# Side-chain swaps in a nanobody against dihydrofolate reductase

The target is dihydrofolate reductase from Periweissella.

Target sequence: MIKLIWAEAHNHVIADKGDIPWKLPADQQFFKQLTLNHPIVFGRNTLLSFRGRPLPKRTNIVLSHDTKLEVPAGFTLMHSIEEVMAFAKAQNDDLYVIGGKGIYQSFMPYADELIVTEIDADISGDTQMDAIDLDTWQVVNRVVGTVDEKNIYPHIFKTYQRK

Starting nanobody: EVQLVESGGGVVQPGGSLRLSCAASGFTISSFFLYWYRQAAGIERELIASIDVRRITGYVDSVKGRFTISRDNSENTMYLQMNSLRAEDTGLYYCTAERPRRLRFEQDPPEYWGQGTLVTVSS

A model of the two together, with the target as the first chain:
């Protein structure tokens, strides 16, 4: 399956100036649990944020049209969505699309699931996801997150599937 | 050089109040997540209060309603107002600052730590 996974605050905010404008350790743990031992795919701009350190126990796939791009050890460069999807199919495995916004948009037509952490907070940012088209997508799972001293925002983990 | 310097610790009777200050130098706190930890003798450091860039706060249950974390970005300083102090609040109090992550996942960003200020609650 092809799965898009992101977290958003009110107004679908996902980033501000290339940063994640919240700290929510429960969401970080949720992301790790879902993606561990699965291929992950992300764009060149997101690669810069890895600072040469791939996520362990995952195939770290960089998607870029630049045939001359060199990637650090532990990353796998691919040049098309078709190549990435063929890789995941050959492994008989789920593919996790982890961003950024342009990569989410490119994979949306092929996605089987959207896995969205909704953060119930007004947090400013310059990067926003488009609203999920509810004529196409339906919620099939909802988990209310726990608020505590480390996880200060109310949050819900939602899974969408195509109608 | 990046520094966080705590002040305002001391000896206080049960039921008393203290205000801790944490002054930052070498960086600007305005975009940082800020925290107070405490460490009692023989125990691991415990996160007790959090404040984000928009002043949304979180507290461990043992201090909720008694302690208030705040930030003054113009003075590059954060505070912990501690009221209704109890003997179990005795410990070394650290301020910390953490920059925003560029990625949502488990990689640890650099954290800045103060040296701590001692709070003793005794009769």
């Amino acid at each position: 399956m092809i799965k898009l996974i992101w977290a958003e605050a009110h107004n679908h905010v996902i980033a501000d100036k290339g940063d994640i404008p919240w700290k929510l350790p429960a969401d970080q743990q949720f992301f790790k649990q879902l993606t561990l031992n699965h291929p992950i795919v992300f764009g060149r701009n997101t690669l810069l944020s890895f600072r040469g350190r791939p996520l362990p126990k995952r195939t770290n796939i960089v998607l870029s049209h630049d045939t001359k791009l060199e990637v650090p050890a532990g990353f796998t460069l691919m040049h098309s969505i078709e190549e990435v999807m063929a890789f995941a199919k050959a492994q008989n495995d789920d593919l996790y699309v982890i961003g950024g916004k342009g990569i989410y948009q490119s994979f949306m037509p092929y996605a089987d699931e959207l896995i969205v952490t909704e953060i119930d907070a007004d947090i400013s940012g310059d990067t926003q996801m488009d609203a999920i088209d509810l004529d196409t997508w339906q919620v099939v799972n909802r988990v209310v997150g726990t608020v505590d001293e480390k996880n200060i925002y109310p949050h819900i983990f939602k899974t969408y599937q195509r109608k | 050089e990046v520094q966080l310097v705590e002040s305002g610790g001391g000896v206080v009777q049960p039921g008393g109040s203290l205000r801790l200050s944490c002054a930052a130098s070498g960086f600007t706190i305005s975009s940082f997540f800020l925290y107070w930890y405490r460490q009692a003798a023989g125990i691991e450091r415990e996160l007790i209060a959090s404040i984000d860039v928009r002043r949304i706060t979180g507290y461990v249950d043992s201090v909720k309603g008694r302690f208030t974390i705040s930030r003054d970005n113009s003075e590059n300083t954060m505070y912990l107002q501690m009221n209704s102090l109890r003997a179990e609040d005795t410990g070394l109090y650290y301020c910390t600052a953490e920059r925003p992550r560029r990625l949502r996942f488990e990689q640890d960003p650099p954290e800045y730590w103060g040296q701590g200020t001692l709070v003793t609650v005794s009769s």

All structures here, and all judgments of whether a swap helps, harms or preserves binding, are computed rather than measured.

## CDR2 and the target's loops

The first variant is Ser50Leu, with residues numbered sequentially along each chain. In the starting design, our baseline, Ser50 of CDR2 hydrogen-bonds to the backbone of target Glu149. With Ser50Leu, predicted binding weakens. The variant has no reliable pose, but leucine lacks the bonding hydroxyl and may be too bulky. Serine stays.

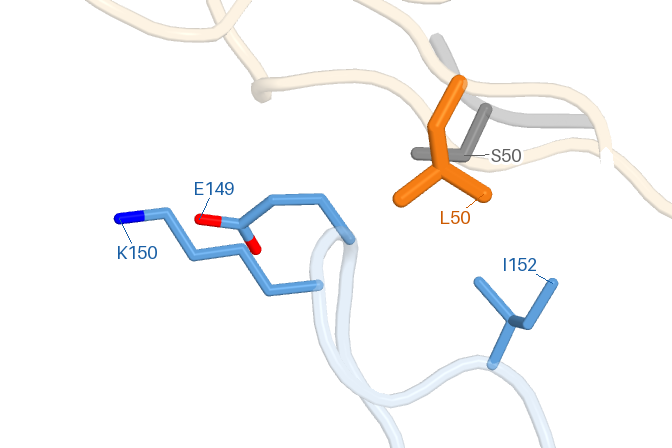
Ser50Leu beside target Glu149, Lys150 and Ile152, with the old side chain gray, the new one orange and target residues blue. Dashes in these pictures mark polar contacts in a single prediction; the text counts only contacts that most of the models share.

Arg54Asp reverses the charge of a CDR2 residue that hydrogen-bonds to the backbone of target Asp122 and rests against Ile123. The substitution greatly enhances predicted affinity. Asp54 hydrogen-bonds to both the backbone and side chain of target Ser124, while binder Ile56 loses contact with target Ile152. A short carboxylate probably suits this loop's hydrogen-bond donors, and the variant becomes the baseline.

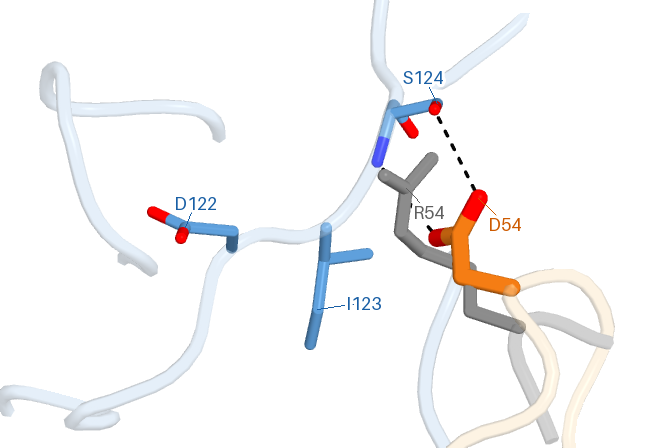
Arg54Asp beside target Asp122, Ile123 and Ser124.

## CDR3 and binder position 52

Pro100Val alters a CDR3 residue lying against target Asp19. If it is introduced, binding is expected to weaken sharply. No dependable pose emerges. Proline restricts the backbone, so it may hold CDR3 in a shape that valine cannot maintain.

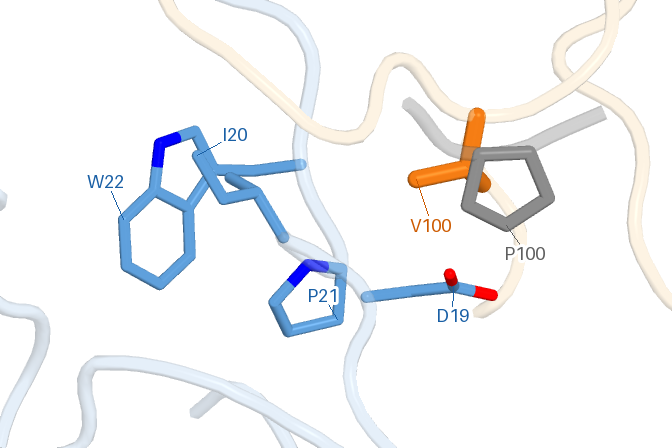
Pro100Val beside target Asp19, Ile20, Pro21 and Trp22.

Asp52Trp replaces a CDR2 side chain that touches target Tyr153 and hydrogen-bonds to it. Computed affinity turns out far lower. The variant cannot be placed with confidence; a large indole plausibly crowds the site while giving up the carboxylate's bond.

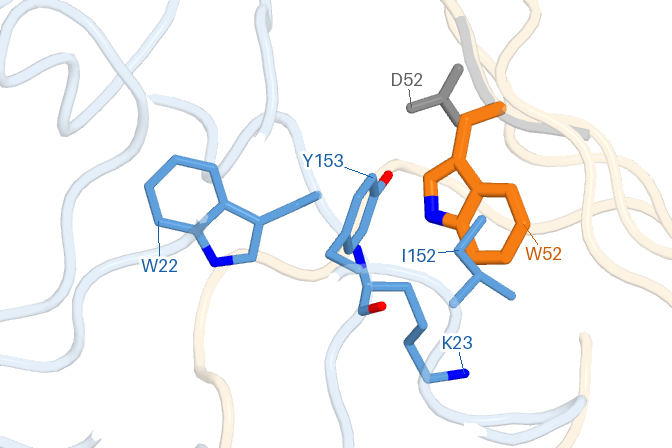
Asp52Trp laid onto the baseline's pose, near target Trp22, Lys23, Ile152 and Tyr153.

Leu103Arg puts a charge where CDR3 leans on target Ser49 and Phe50, both in a helix. With this swap, modelled binding weakens greatly. The arginine hydrogen-bonds to the backbone of target Gly18 and touches Thr46 and Ser49, and binder Glu106 gains a salt bridge to target Arg51. These polar gains apparently cannot repay the lost hydrophobic contact with Phe50.

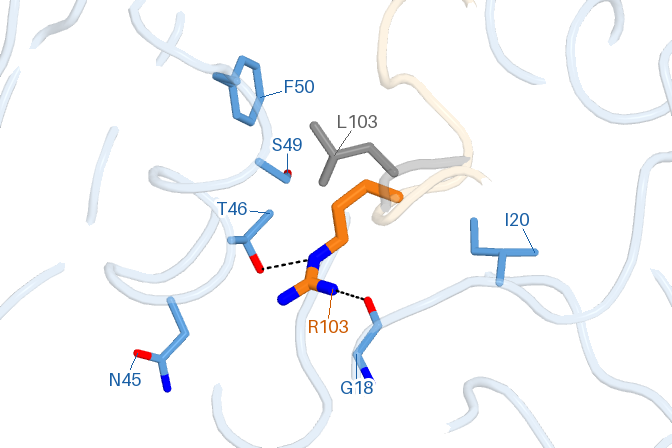
Leu103Arg among target residues including Gly18, Thr46, Ser49 and Phe50.

Asp52Arg gives the binder's partner for target Tyr153 a long, positive side chain. The substitution strongly reduces predicted affinity. Its contacts are uncertain, but arginine donates hydrogen bonds where aspartate accepts them, and its length may fit poorly.

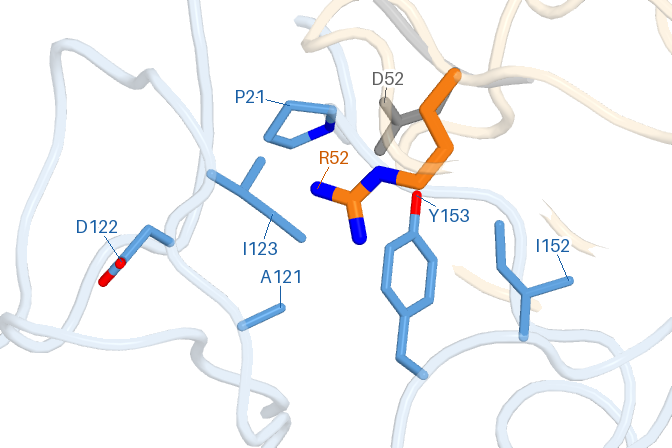
Asp52Arg laid onto the baseline's pose, near target Pro21, Asp122, Ile123 and Tyr153.

Phe105Trp enlarges a CDR3 ring nestled among target Phe31, Phe50, Leu55 and Ile98. If tryptophan is introduced, binding is expected to stay about the same. It meets the same residues, suggesting that this hydrophobic patch accepts either ring without rewarding extra size. The baseline keeps phenylalanine.

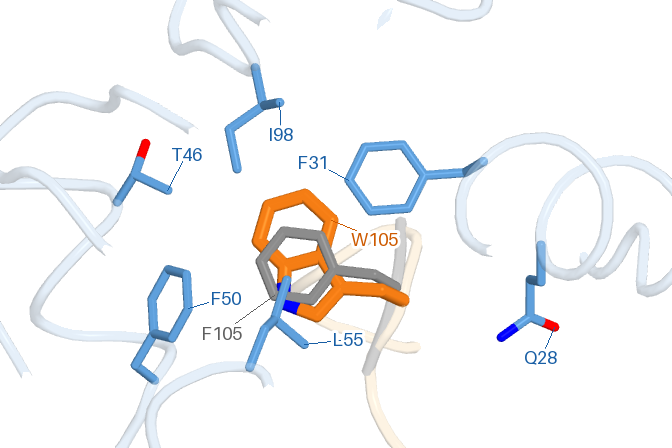
Phe105Trp among target residues including Phe31, Phe50, Leu55 and Ile98.

Arg104Thr shortens the neighboring CDR3 residue. The arginine lies against target Ile5, Trp6 and Phe31, forms a salt bridge with Asp27, hydrogen-bonds to Thr117 and uses its own backbone to bond to Gln28. Predicted affinity following the swap is far lower. No trustworthy pose results, and threonine is presumably too short to fill this pocket, besides having no charge to offer Asp27.

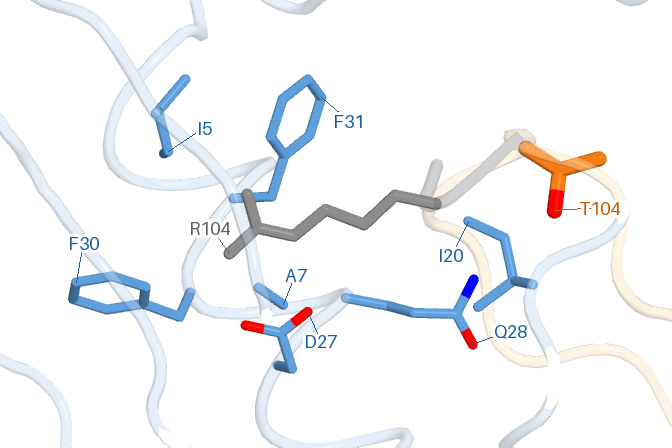
Arg104Thr laid onto the baseline's pose, near target Ile5, Asp27, Gln28 and Phe31.

## CDR1 near target Lys23

Tyr35His changes a CDR1 residue that only grazes target Lys23. With Tyr35His, predicted binding improves, and the variant becomes the baseline. Histidine also just brushes Lys23. Elsewhere, binder Ser50 loses its bond to the backbone of target Glu149, and binder Arg101 no longer sits close to the like charge of Lys23. Reduced repulsion may help, but the contacts do not clearly explain the gain.

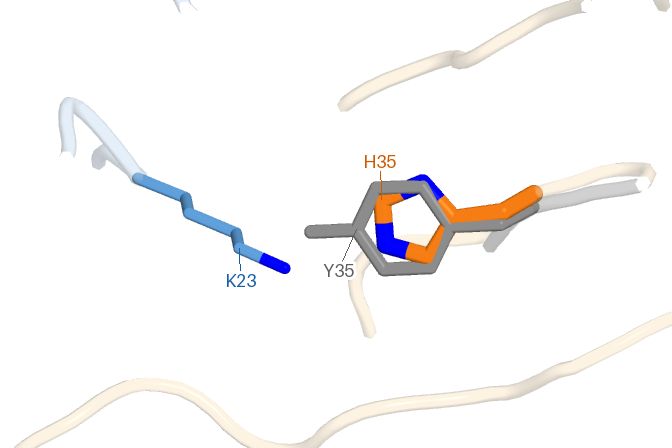
Tyr35His beside target Lys23.

## Polar contacts of CDR2 and CDR3

Asp52Ala trims away the carboxylate that bonds to target Tyr153. The substitution greatly reduces computed affinity. Alanine scarcely reaches target Ile152 and Tyr153. Binder Asp54 leaves target Ser124 to bond with Tyr153, and binder Ile56 regains contact with Ile152. One missing carboxylate thus seems to disturb the bonding of a nearby one.

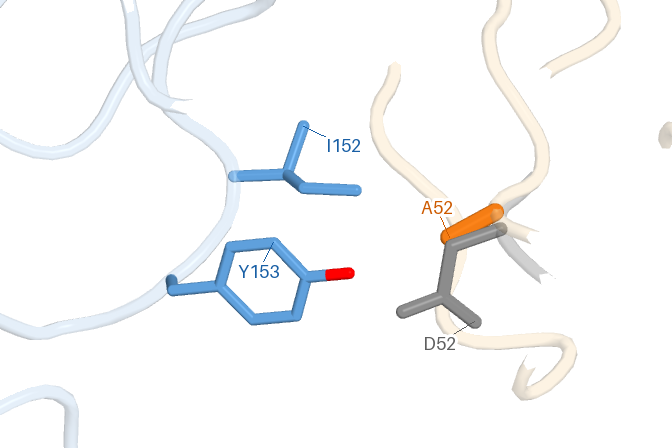
Asp52Ala beside target Ile152 and Tyr153.

Arg102Tyr replaces a CDR3 residue that forms a salt bridge with target Asp19 and touches Ser49, but also lies near the positive target Arg51. If tyrosine is introduced, binding is predicted to weaken severely. The resulting pose is uncertain. The salt bridge probably matters more than any relief from repulsion.

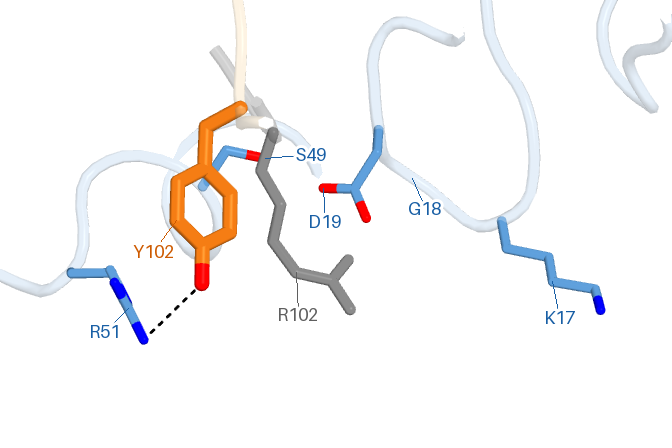
Arg102Tyr among target residues including Asp19, Ser49 and Arg51.

Asp54Leu exchanges the CDR2 carboxylate bonded to target Ser124 for a hydrophobic group of similar shape. Modelled affinity turns out far lower. Leucine rests on target Ile123, and the Ser124 bonds disappear. Binder Ser50 and Ile56 regain their contacts with target Glu149 and Ile152, and the backbone of binder Glu106 bonds to target Gln28. Since both leucine and the original arginine touch Ile123 and trail aspartate, bonding to Ser124 appears more valuable.

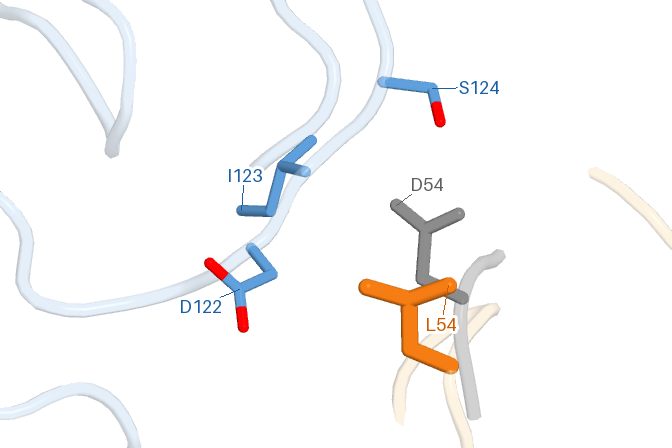
Asp54Leu beside target Asp122, Ile123 and Ser124.

Asp52Leu makes the same exchange at the residue bonded to target Tyr153. With leucine here, predicted binding weakens greatly. No reliable arrangement is found, but the result suggests that a similar branched shape cannot stand in for the carboxylate.

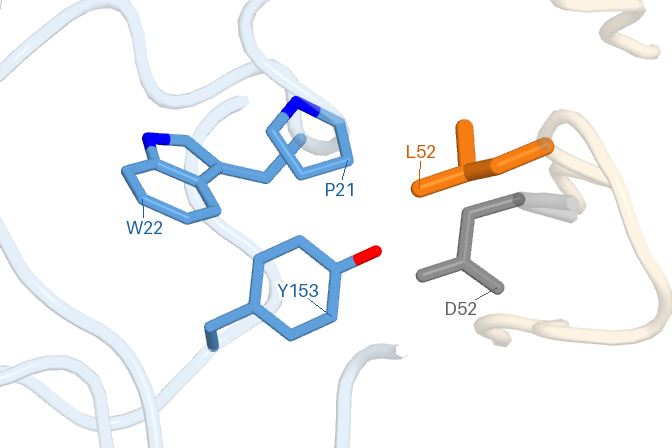
Asp52Leu laid onto the baseline's pose, near target Pro21, Trp22 and Tyr153.

Asp52Tyr offers target Tyr153 a ring and a hydroxyl in place of its aspartate partner. The substitution sharply reduces predicted affinity. The new ring lies against target Ile152, with no bond to Tyr153. Framework Leu47 loses target Glu149 and Lys150, binder Asp54 loses its bond to the target's Ser124 side chain, and binder Arg101 again approaches target Lys23. The bulk probably shifts the wider interface.

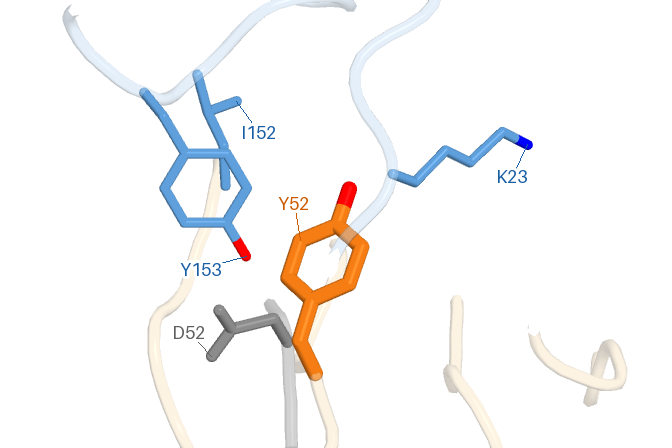
Asp52Tyr beside target Lys23, Ile152 and Tyr153.

Arg101Gln neutralizes a CDR3 residue that touches target Gln28 and pairs backbone to backbone with Ile20. If it is introduced, binding is expected to weaken. Glutamine keeps the backbone hydrogen bond but loses the Gln28 contact, so arginine's longer reach likely contributes. Arginine stays.

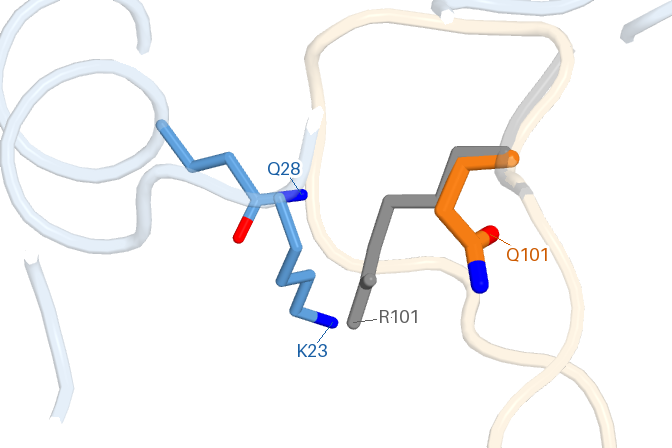
Arg101Gln beside target Lys23 and Gln28.

Val53Arg lengthens a CDR2 side chain that has no consistent contact with the target. Computed affinity following the swap turns out higher, and it is kept. The arginine forms a salt bridge with target Asp16, lies against Pro21 and hydrogen-bonds to the Ser124 backbone. The backbone of binder Glu106 also gains a bond to target Gln28. Length and positive charge apparently engage partners beyond valine's reach.

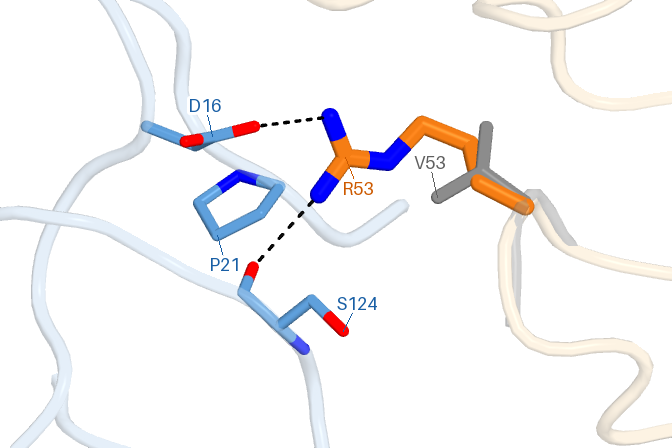
Val53Arg beside target Asp16, Pro21 and Ser124.

## The whole interface

The best design carries Tyr35His/Val53Arg/Arg54Asp. Its interface is modelled with confidence, and its predicted binding is far better than that of the start.

Final nanobody: EVQLVESGGGVVQPGGSLRLSCAASGFTISSFFLHWYRQAAGIERELIASIDRDRITGYVDSVKGRFTISRDNSENTMYLQMNSLRAEDTGLYYCTAERPRRLRFEQDPPEYWGQGTLVTVSS

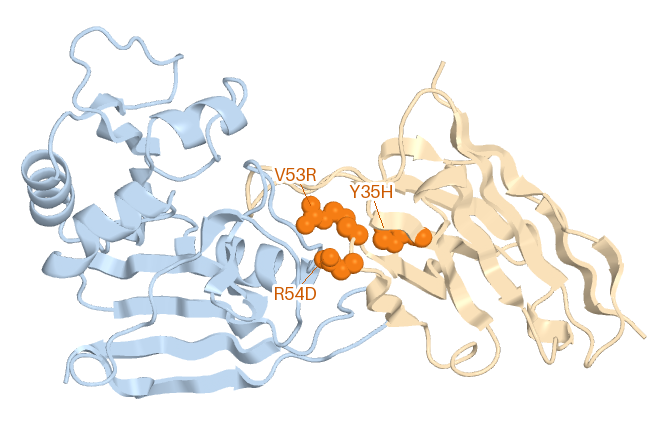
The final complex, with the target pale blue, the binder pale orange and the side chains changed by Tyr35His/Val53Arg/Arg54Asp as orange spheres.

In CDR3, the predictions favor proline at 100 and long, positive arginines at 101, 102 and 104, which meet target Gln28, Asp19 and Asp27 respectively. They also favor hydrophobic residues against target Phe50 and its neighbors: leucine at 103, and phenylalanine or tryptophan at 105.

In CDR2, they favor aspartates at 52 and 54, hydrogen-bonding to target Tyr153 and Ser124, with an arginine between them reaching target Asp16. Serine is preferred to leucine at binder position 50 and, in CDR1, histidine to tyrosine at 35, for less certain reasons.

The predictions argue against replacing binder Asp52, where small, aliphatic, aromatic and positive alternatives all fare far worse. They also disfavor leucine or arginine at 54, a positive charge at 103, and giving up the salt bridges at 102 and 104.